An arginine stood on a helix of the target, its charged tip among leucines, methionines and a histidine, with a stretch of loop completing the site. That target was a bacterial methyltransferase type 11 domain-containing protein, possibly just one domain of it, and the binder was a three-helix miniprotein of 63 residues.

Target sequence: MKLHIGGKQPHPDWKILDIEARPEVDFVGNAANLEQFADDSIEMIYASHVLEHFYYNVNSELLCTLREWRRVLVPGGQLLISVPDLRTLCWLYLNPNLLPMERLHIMRMMFGGQLNEHDVHKVGLDVDILALYLGDAGFQAYEQVIEFNMFQDASSLRLMDTLISLNVIAIK

Starting binder: MFSLEDLYAVFMFALDTSEDLSEAFRALDEALEEAREDDGVSPEEIFRLVLELFNEYERRYGI

Backbone model:
Amino acid sequence: MKLHIGGKQPHPDWKILDIEARPEVDFVGNAANLEQFADDSIEMIYASHVLEHFYYNVNSELLCTLREWRRVLVPGGQLLISVPDLRTLCWLYLNPNLLPMERLHIMRMMFGGQLNEHDVHKVGLDVDILALYLGDAGFQAYEQVIEFNMFQDASSLRLMDTLISLNVIAIK
Amino acid sequence: MFSLEDLYAVFMFALDTSEDLSEAFRALDEALEEAREDDGVSPEEIFRLVLELFNEYERRYGI
């Protein structure tokens, strides 16, 4: 089974987990708690723009979530993560040619859209910081990639011809 | 006559075809300039339209 956490787009090869019950959602639940799934049972997890919503300190929520995602993956299974790339966003924000509306979008990627009380980004990640968390969670290897080629979502978006998401594949 | 739906459609078409936010913002800026000249839309109204556009586009892309 392949699990799409926070997915909005149905795919024949992927099951969707989301906190909201919607017609396309196969499993309703919190992404931080996958106890409905057995250890070593999931071949791949795809999570685009989900991880930045967890507390990096309060109750170790970020690390515990990554450990839970690793728990359900099969040995050699893959975790595909996309998050806002804080380092790139900062570099773009300082660019004098960036339009005010583009800077406003960067701000929203850094802090969340805040459409509700849960739509707040609680951590900013670059590849090095994400790798520290992945290592502490017990992932054996990781690789930064340009794209996943599976879904049209934020993971592939650019600004000024620059990818604004950090895309990583981690191996259990 | 520009509605939020018209502005959303302009932005999203440019974004979907280019996958680059700078191209989408350029298209939006051109549409907003036309709206100001034809309809007398205030800067405050334009800002509110942009915020609403962000909310809709970000839901679609899962940002």
């Amino acid at each position: 089974m392949k699990l799409h956490i926070g997915g909005k787009q149905p795919h024949p090869d992927w099951k969707i987990l989301d906190i909201e019950a919607r017609p396309e959602v196969d499993f309703v639940g919190n992404a931080a708690n996958l106890e409905q799934f057995a250890d070593d049972s999931i071949e791949m997890i795809y999570a685009s723009h989900v991880l930045e919503h967890f507390y990096y300190n309060v109750n170790s929520e970020l690390l515990c979530t990554l450990r839970e995602w690793r728990r359900v993956l099969v040995p050699g299974g893959q975790l595909l993560i996309s998050v806002p790339d804080l380092r790139t966003l900062c570099w773009l924000y300082l660019n004098p040619n960036l339009l005010p509306m583009e800077r406003l979008h960067i701000m929203r990627m850094m802090f969340g859209g805040q459409l509700n009380e849960h739509d707040v980004h609680k951590v900013g990640l670059d590849v090095d910081i994400l790798a520290l968390y992945l290592g502490d969670a017990g992932f054996q290897a990781y690789e930064q990639v340009i794209e996943f080629n599976m879904f049209q979502d934020a993971s592939s978006l650019r600004l000024m011809d620059t990818l604004i998401s950090l895309n990583v594949i981690a191996i259990k | 006559m520009f509605s939020l739906e018209d502005l959303y459609a302009v932005f999203m078409f440019a974004l979907d075809t280019s996958e680059d936010l700078s191209e989408a913002f350029r298209a939006l800026d051109e549409a907003l300039e036309e709206a100001r000249e034809d309809d007398g839309v205030s800067p405050e109204e334009i800002f509110r339209l942009v915020l609403e556009l962000f909310n809709e586009y970000e839901r679609r892309y899962g940002i």

All structures and outcomes here were computed, with a predicted interface score standing in for an assay. Each variant was built on, and compared with, the best design so far, called the reference.

## Variant 1: positions 32 and 55

L32F/N55L ranked far worse, with no reliable pose. On the binder's third helix, Asn55 had hydrogen-bonded to the target's Arg108 and touched its Leu115, while Leu32, on the second, had only grazed the target's Met101. A leucine side chain cannot make that bond, but the bulkier Phe32 might also have been responsible.

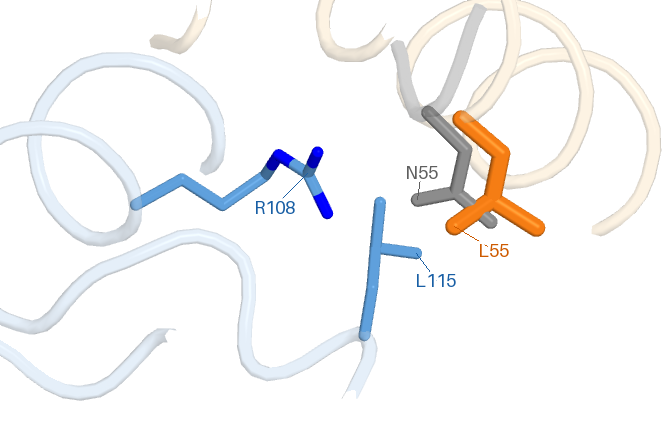
N55L beside the target's Arg108 and Leu115, with the old side chain gray, the new one orange and target residues blue. Dashes in these pictures mark polar contacts in a single prediction; a bond that most other predictions lack is treated as absent in the text.

## Variant 2: positions 21 and 25

L21W/F25S was greatly inferior by the score and could not be placed with confidence. The binder's Leu21 and Phe25, on its second helix, had both rested against the target's His105 and Leu159. Tryptophan may have crowded that patch, or serine left it uncovered.

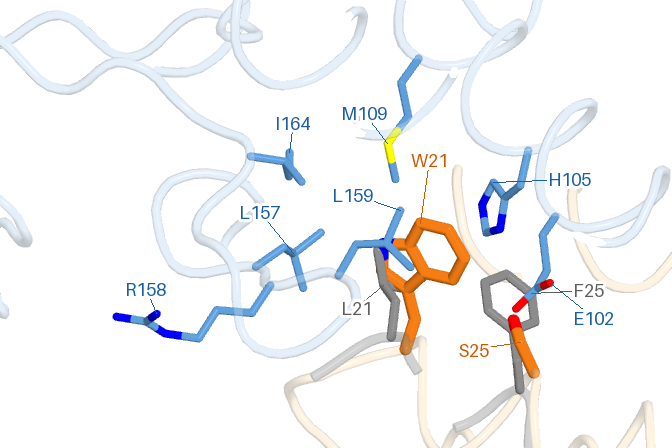
L21W/F25S near the target's Glu102, His105, Arg158 and Leu159.

## Variant 3: position 54

F54Y came out behind in the prediction. This ring on the binder's third helix still lay against the target's Leu104 and Arg108, and its new hydroxyl bonded to the backbone of the target's Met101. Perhaps that bond did not repay the cost of burying a polar group.

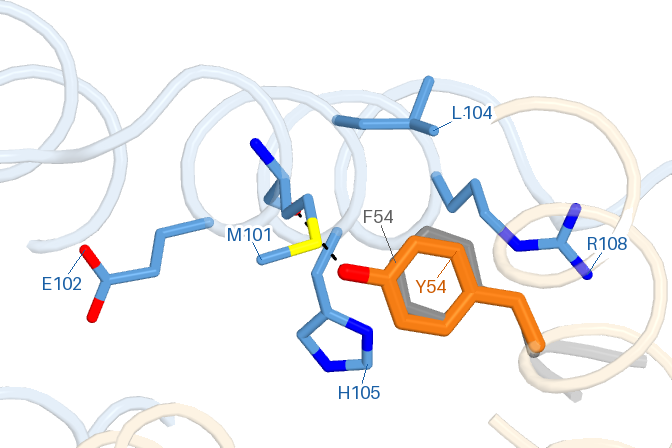
F54Y among the target's Met101, Leu104, His105 and Arg108.

## Variant 4: positions 16 and 22

With D16S/S22P, the design fell far behind and had no dependable predicted pose. The binder's Asp16 had hardly met the target, whereas its Ser22 had hydrogen-bonded to the target's Glu102 and Met160 backbone. Proline has neither a hydroxyl nor an amide hydrogen, making it the likelier, though unproven, cause.

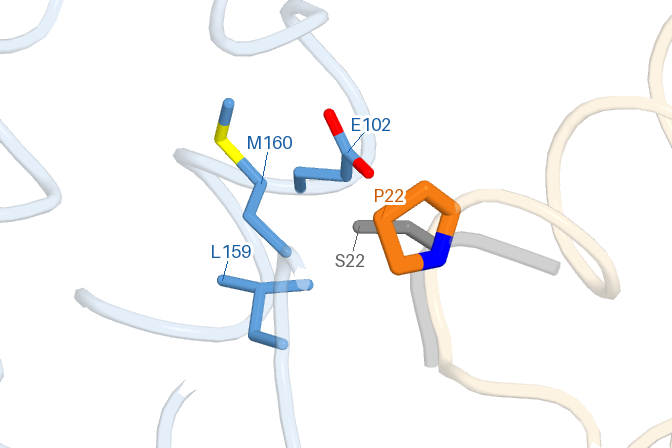
S22P, overlaid on the earlier pose, near the target's Glu102, Leu159 and Met160.

## Variant 5: position 20

D20K ranked much worse, and its placement was uncertain. From a binder loop, Asp20 had hydrogen-bonded to the backbone of the target's Met160 and Asp161, despite the latter's like charge. Lysine offered an opposite charge but could not accept bonds from backbone amides, which apparently mattered more.

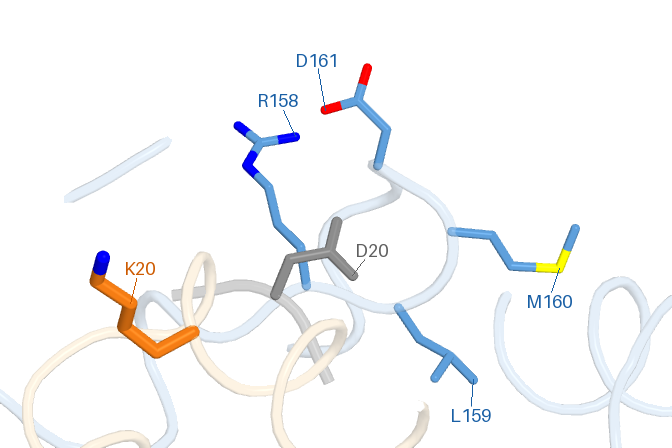
D20K, overlaid on the earlier pose, beside the target's Arg158 through Asp161.

## Variant 6: positions 25 and 29

F25H/D29H was superior by the score and became the reference. The binder's His25 kept a ring against the target's Glu102 and His105 and added a hydrogen bond to the latter. Its His29 reached the target's Leu99, where aspartate had only brushed Met101. Either replacement might have supplied the gain, which came despite lost hydrogen bonds at the binder's Ser22, Tyr57 and Tyr61.

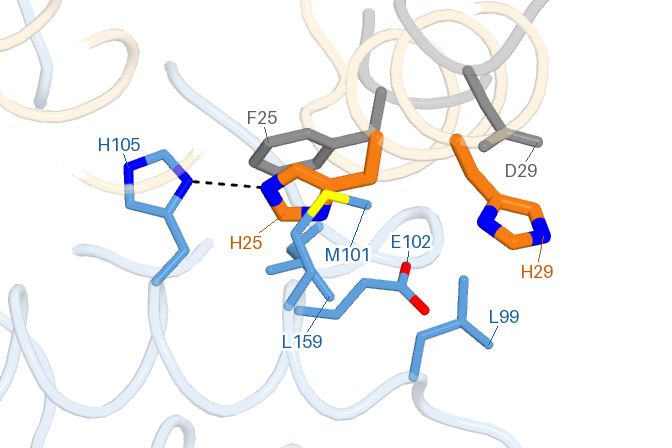
F25H/D29H facing the target's Leu99, Met101, Glu102 and His105.

## Variant 7: position 21

L21D came out far behind, without a trustworthy predicted pose. The binder's Leu21 had leaned on the target's Leu159 while its backbone bonded to that of Arg158. A charged carboxylate probably suited this greasy spot poorly.

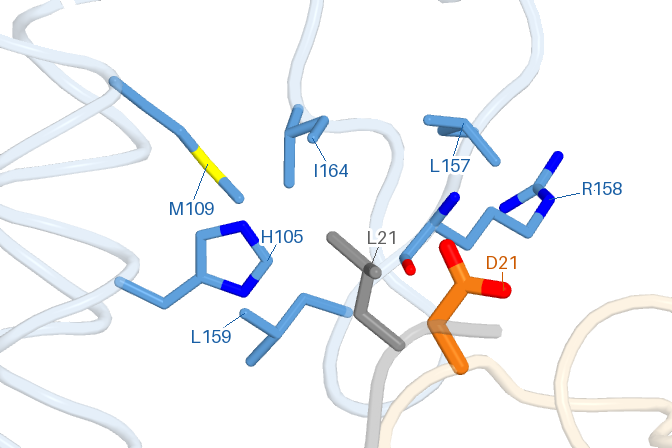
L21D, overlaid on the earlier pose, near the target's His105, Leu157, Arg158 and Leu159.

## Variant 8: positions 19 and 43

E19G/P43E ranked better, and both replacements were carried forward. Gly19, in the binder's loop, preserved the backbone bond to the target's Arg158, and position 43, on the third helix, made no lasting contact before or after. Elsewhere, the binder's Tyr57 and Tyr61 settled against the target's Leu157. A more flexible loop might have helped, but the local contacts did not explain the gain.

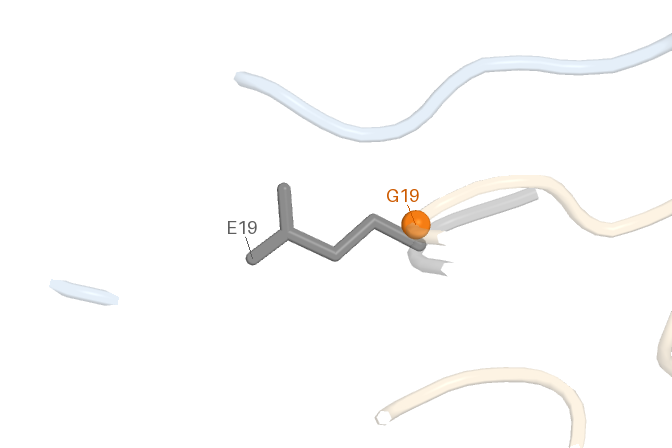
E19G, with no target residue near enough to be drawn.

## Variant 9: position 20

D20I was inferior by the score. The binder's Ile20 touched the target's Met160 and Asp161 but could not bond to their backbone as aspartate had, and the neighbouring Gly19 lost its bond to the target's Arg158. Nonpolar contact seemed a poor substitute for those hydrogen bonds.

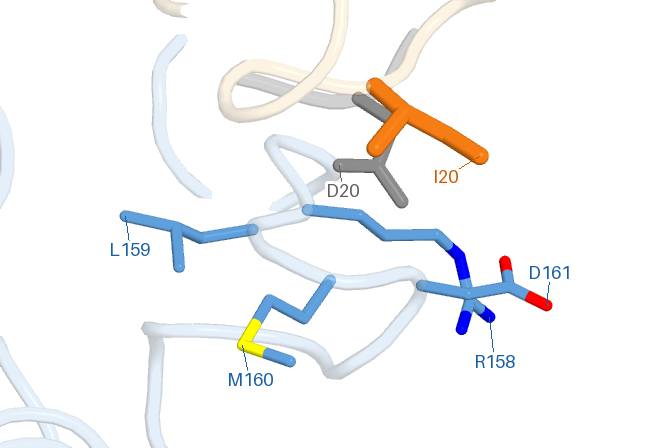
D20I beside the target's Arg158, Leu159, Met160 and Asp161.

## Variant 10: positions 20 and 47

The prediction put D20T/F47Y far behind. The binder's Thr20 only skimmed the target's Arg158, and the bonds to the target's Met160 and Asp161 backbone disappeared. Position 47, on the third helix, scarcely reached the target's Leu104 with either ring. Losing aspartate was the more plausible cause, though Tyr47 could have contributed.

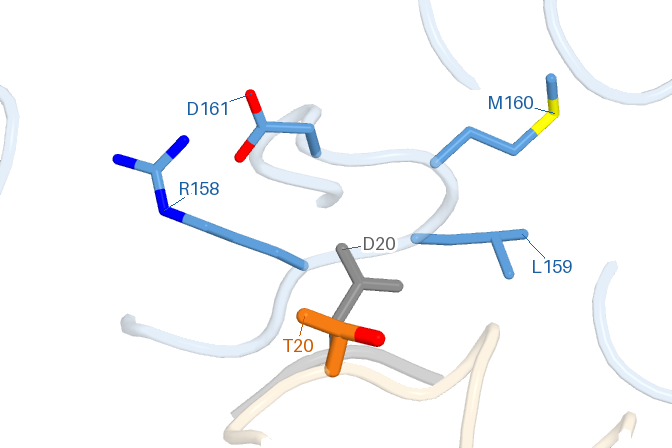
D20T next to the target's loop from Arg158 to Asp161.

## Variant 11: position 63

I63L ranked worse. At the binder's tail, isoleucine had nestled among the target's His49, Pro84, Met109 and Ala154, while leucine retained only His49. The two are the same size, so the position of the branch probably governed the fit.

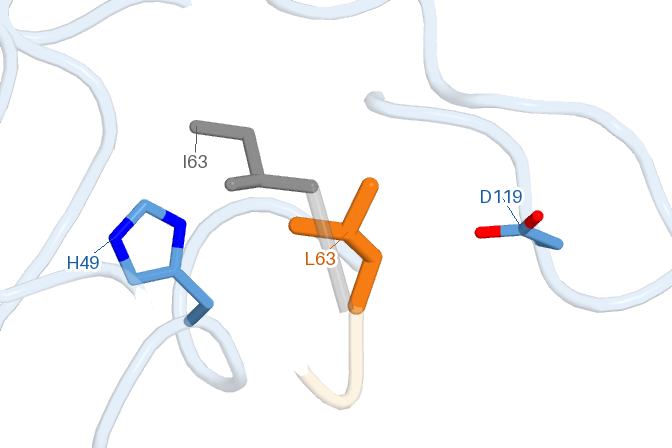
I63L near the target's His49 and Asp119, with the old binder overlaid on the new pose.

## Variant 12: position 54

F54L scored about level with the reference, which was kept. The binder's Leu54 covered the target's Leu104, His105 and Arg108 as phenylalanine had, suggesting that this position needed nonpolar bulk but not necessarily a ring.

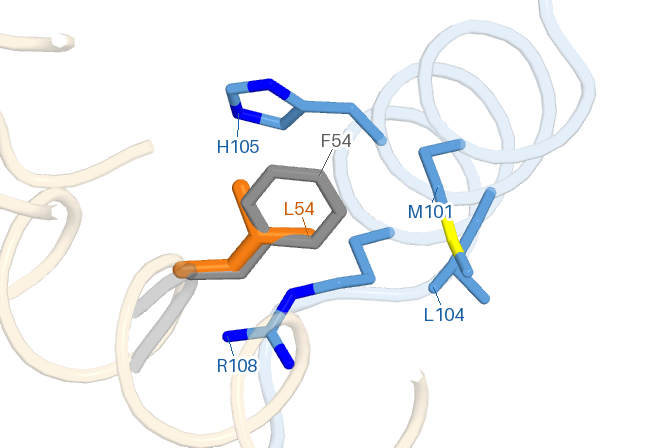
F54L among the target's Met101, Leu104, His105 and Arg108.

## Variant 13: position 57

Y57V came out ahead in the prediction and took over as the reference. On the binder's third helix, tyrosine had pressed against the target's His105 and Leu157, whereas valine just grazed His105. Meanwhile, the binder's Phe11 gained contact with that histidine, its Phe54 backbone bonded to the target's Arg108, and its Arg60 bonded to the target's Gln152 backbone. Removing the large ring may have let the surrounding residues seat better.

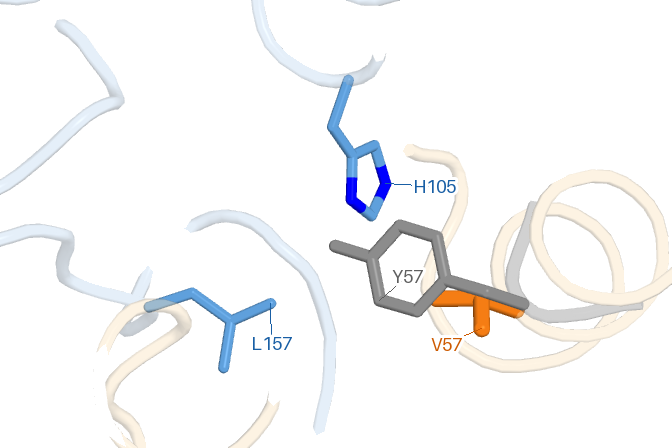
Y57V near the target's His105 and Leu157.

## Variant 14: positions 38 and 54

D38E/F54L left the ranking essentially unchanged and was not kept. Position 38, on the binder's second helix, had no stable target contact with either acid. The binder's Leu54 reproduced the contacts of phenylalanine, including the backbone bond to the target's Arg108.

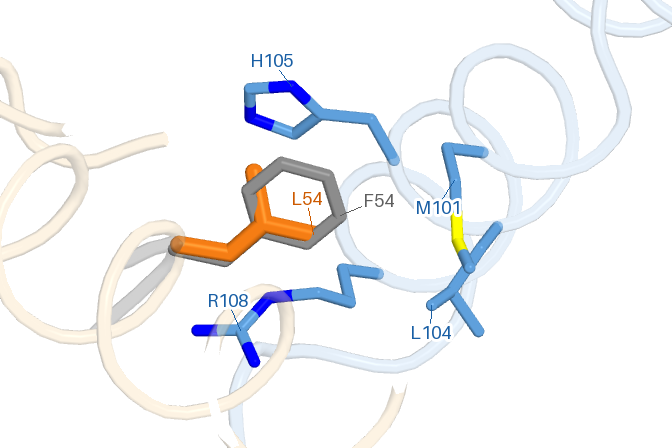
F54L beside the target's Leu104, His105 and Arg108.

## Variant 15: positions 16 and 20

D16K/D20Y was far inferior by the score. On the binder's first helix, position 16 lost its faint touch on the target's Gln152. The binder's Tyr20 lay against the target's Arg158 but made none of aspartate's hydrogen bonds. This matched the earlier losses at position 20, although the two replacements were not separated.

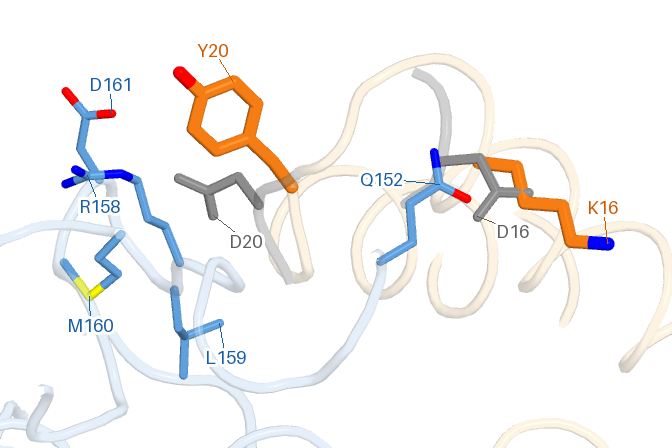
D16K/D20Y near the target's Gln152 and Arg158 through Asp161.

## Variant 16: positions 30 and 54

E30A/F54L roughly tied with the reference, which stayed in place. Neither glutamate nor alanine at position 30, on the binder's second helix, held any steady target contact. The binder's Leu54 again stood in for phenylalanine against the target's Leu104, His105 and Arg108.

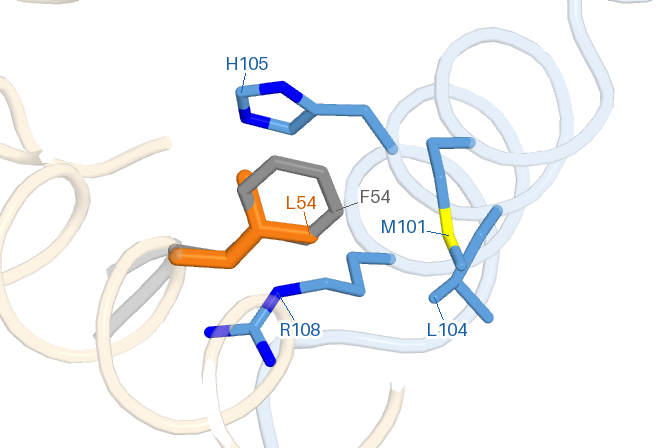
F54L facing the target's Met101, Leu104, His105 and Arg108.

## Variant 17: position 54

F54N ranked far worse. The binder's Asn54 stayed with the target's Arg108 but gave up Leu104 and His105, and the binder's His25 no longer lay against that histidine. Since the similarly sized leucine had been tolerated, polarity was the likely problem.

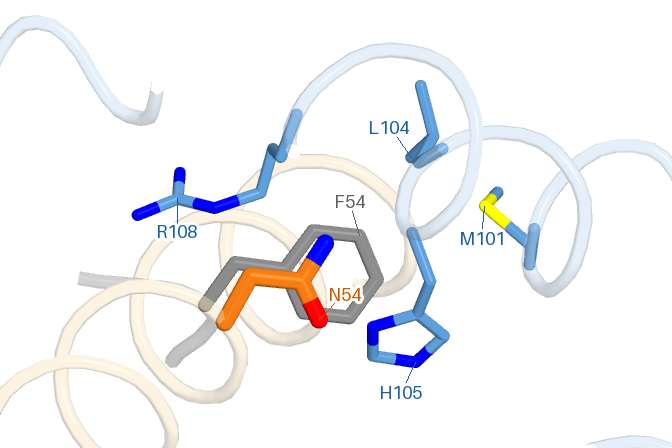
F54N near the target's Leu104, His105 and Arg108.

## What the target wanted

The best design overall was variant 13, carrying E19G/F25H/D29H/P43E/Y57V. It ranked far better than the start, and its interface was predicted with confidence.

Final binder: MFSLEDLYAVFMFALDTSGDLSEAHRALHEALEEAREDDGVSEEEIFRLVLELFNEVERRYGI

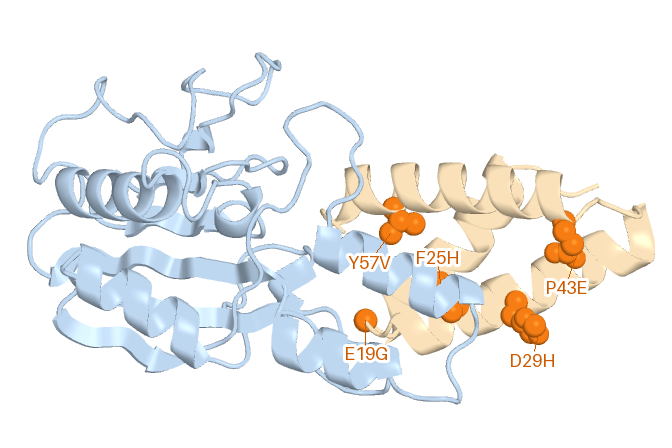
The final complex, with the target pale blue, the binder pale orange and side chains that differ from the start as orange spheres.

Along the target's loop from Arg158 to Asp161, the predictions favored aspartate at binder position 20 to bond with the backbone, and a nonpolar leucine at 21 against Leu159. Glycine sufficed at 19, where the contact ran through the backbone. The binder's Ser22 and Asn55 supplied hydrogen bonds to the target's Met160 and Arg108, respectively, though neither was tested alone.

Against the target's helical patch around His105 and Arg108, the predictions favored phenylalanine or leucine at binder position 54, valine over tyrosine at 57, and histidines at 25 and 29, taken as a pair. At the tail, they preferred isoleucine to leucine at 63. The binder's Glu58 formed a salt bridge with the target's Arg108, and its Arg60 and Tyr61 engaged the target's Gln152, but these were never varied.

The changes to avoid, by these predictions, were giving up the binder's Asp20, putting a negative charge at 21, and bringing a polar side chain into 54.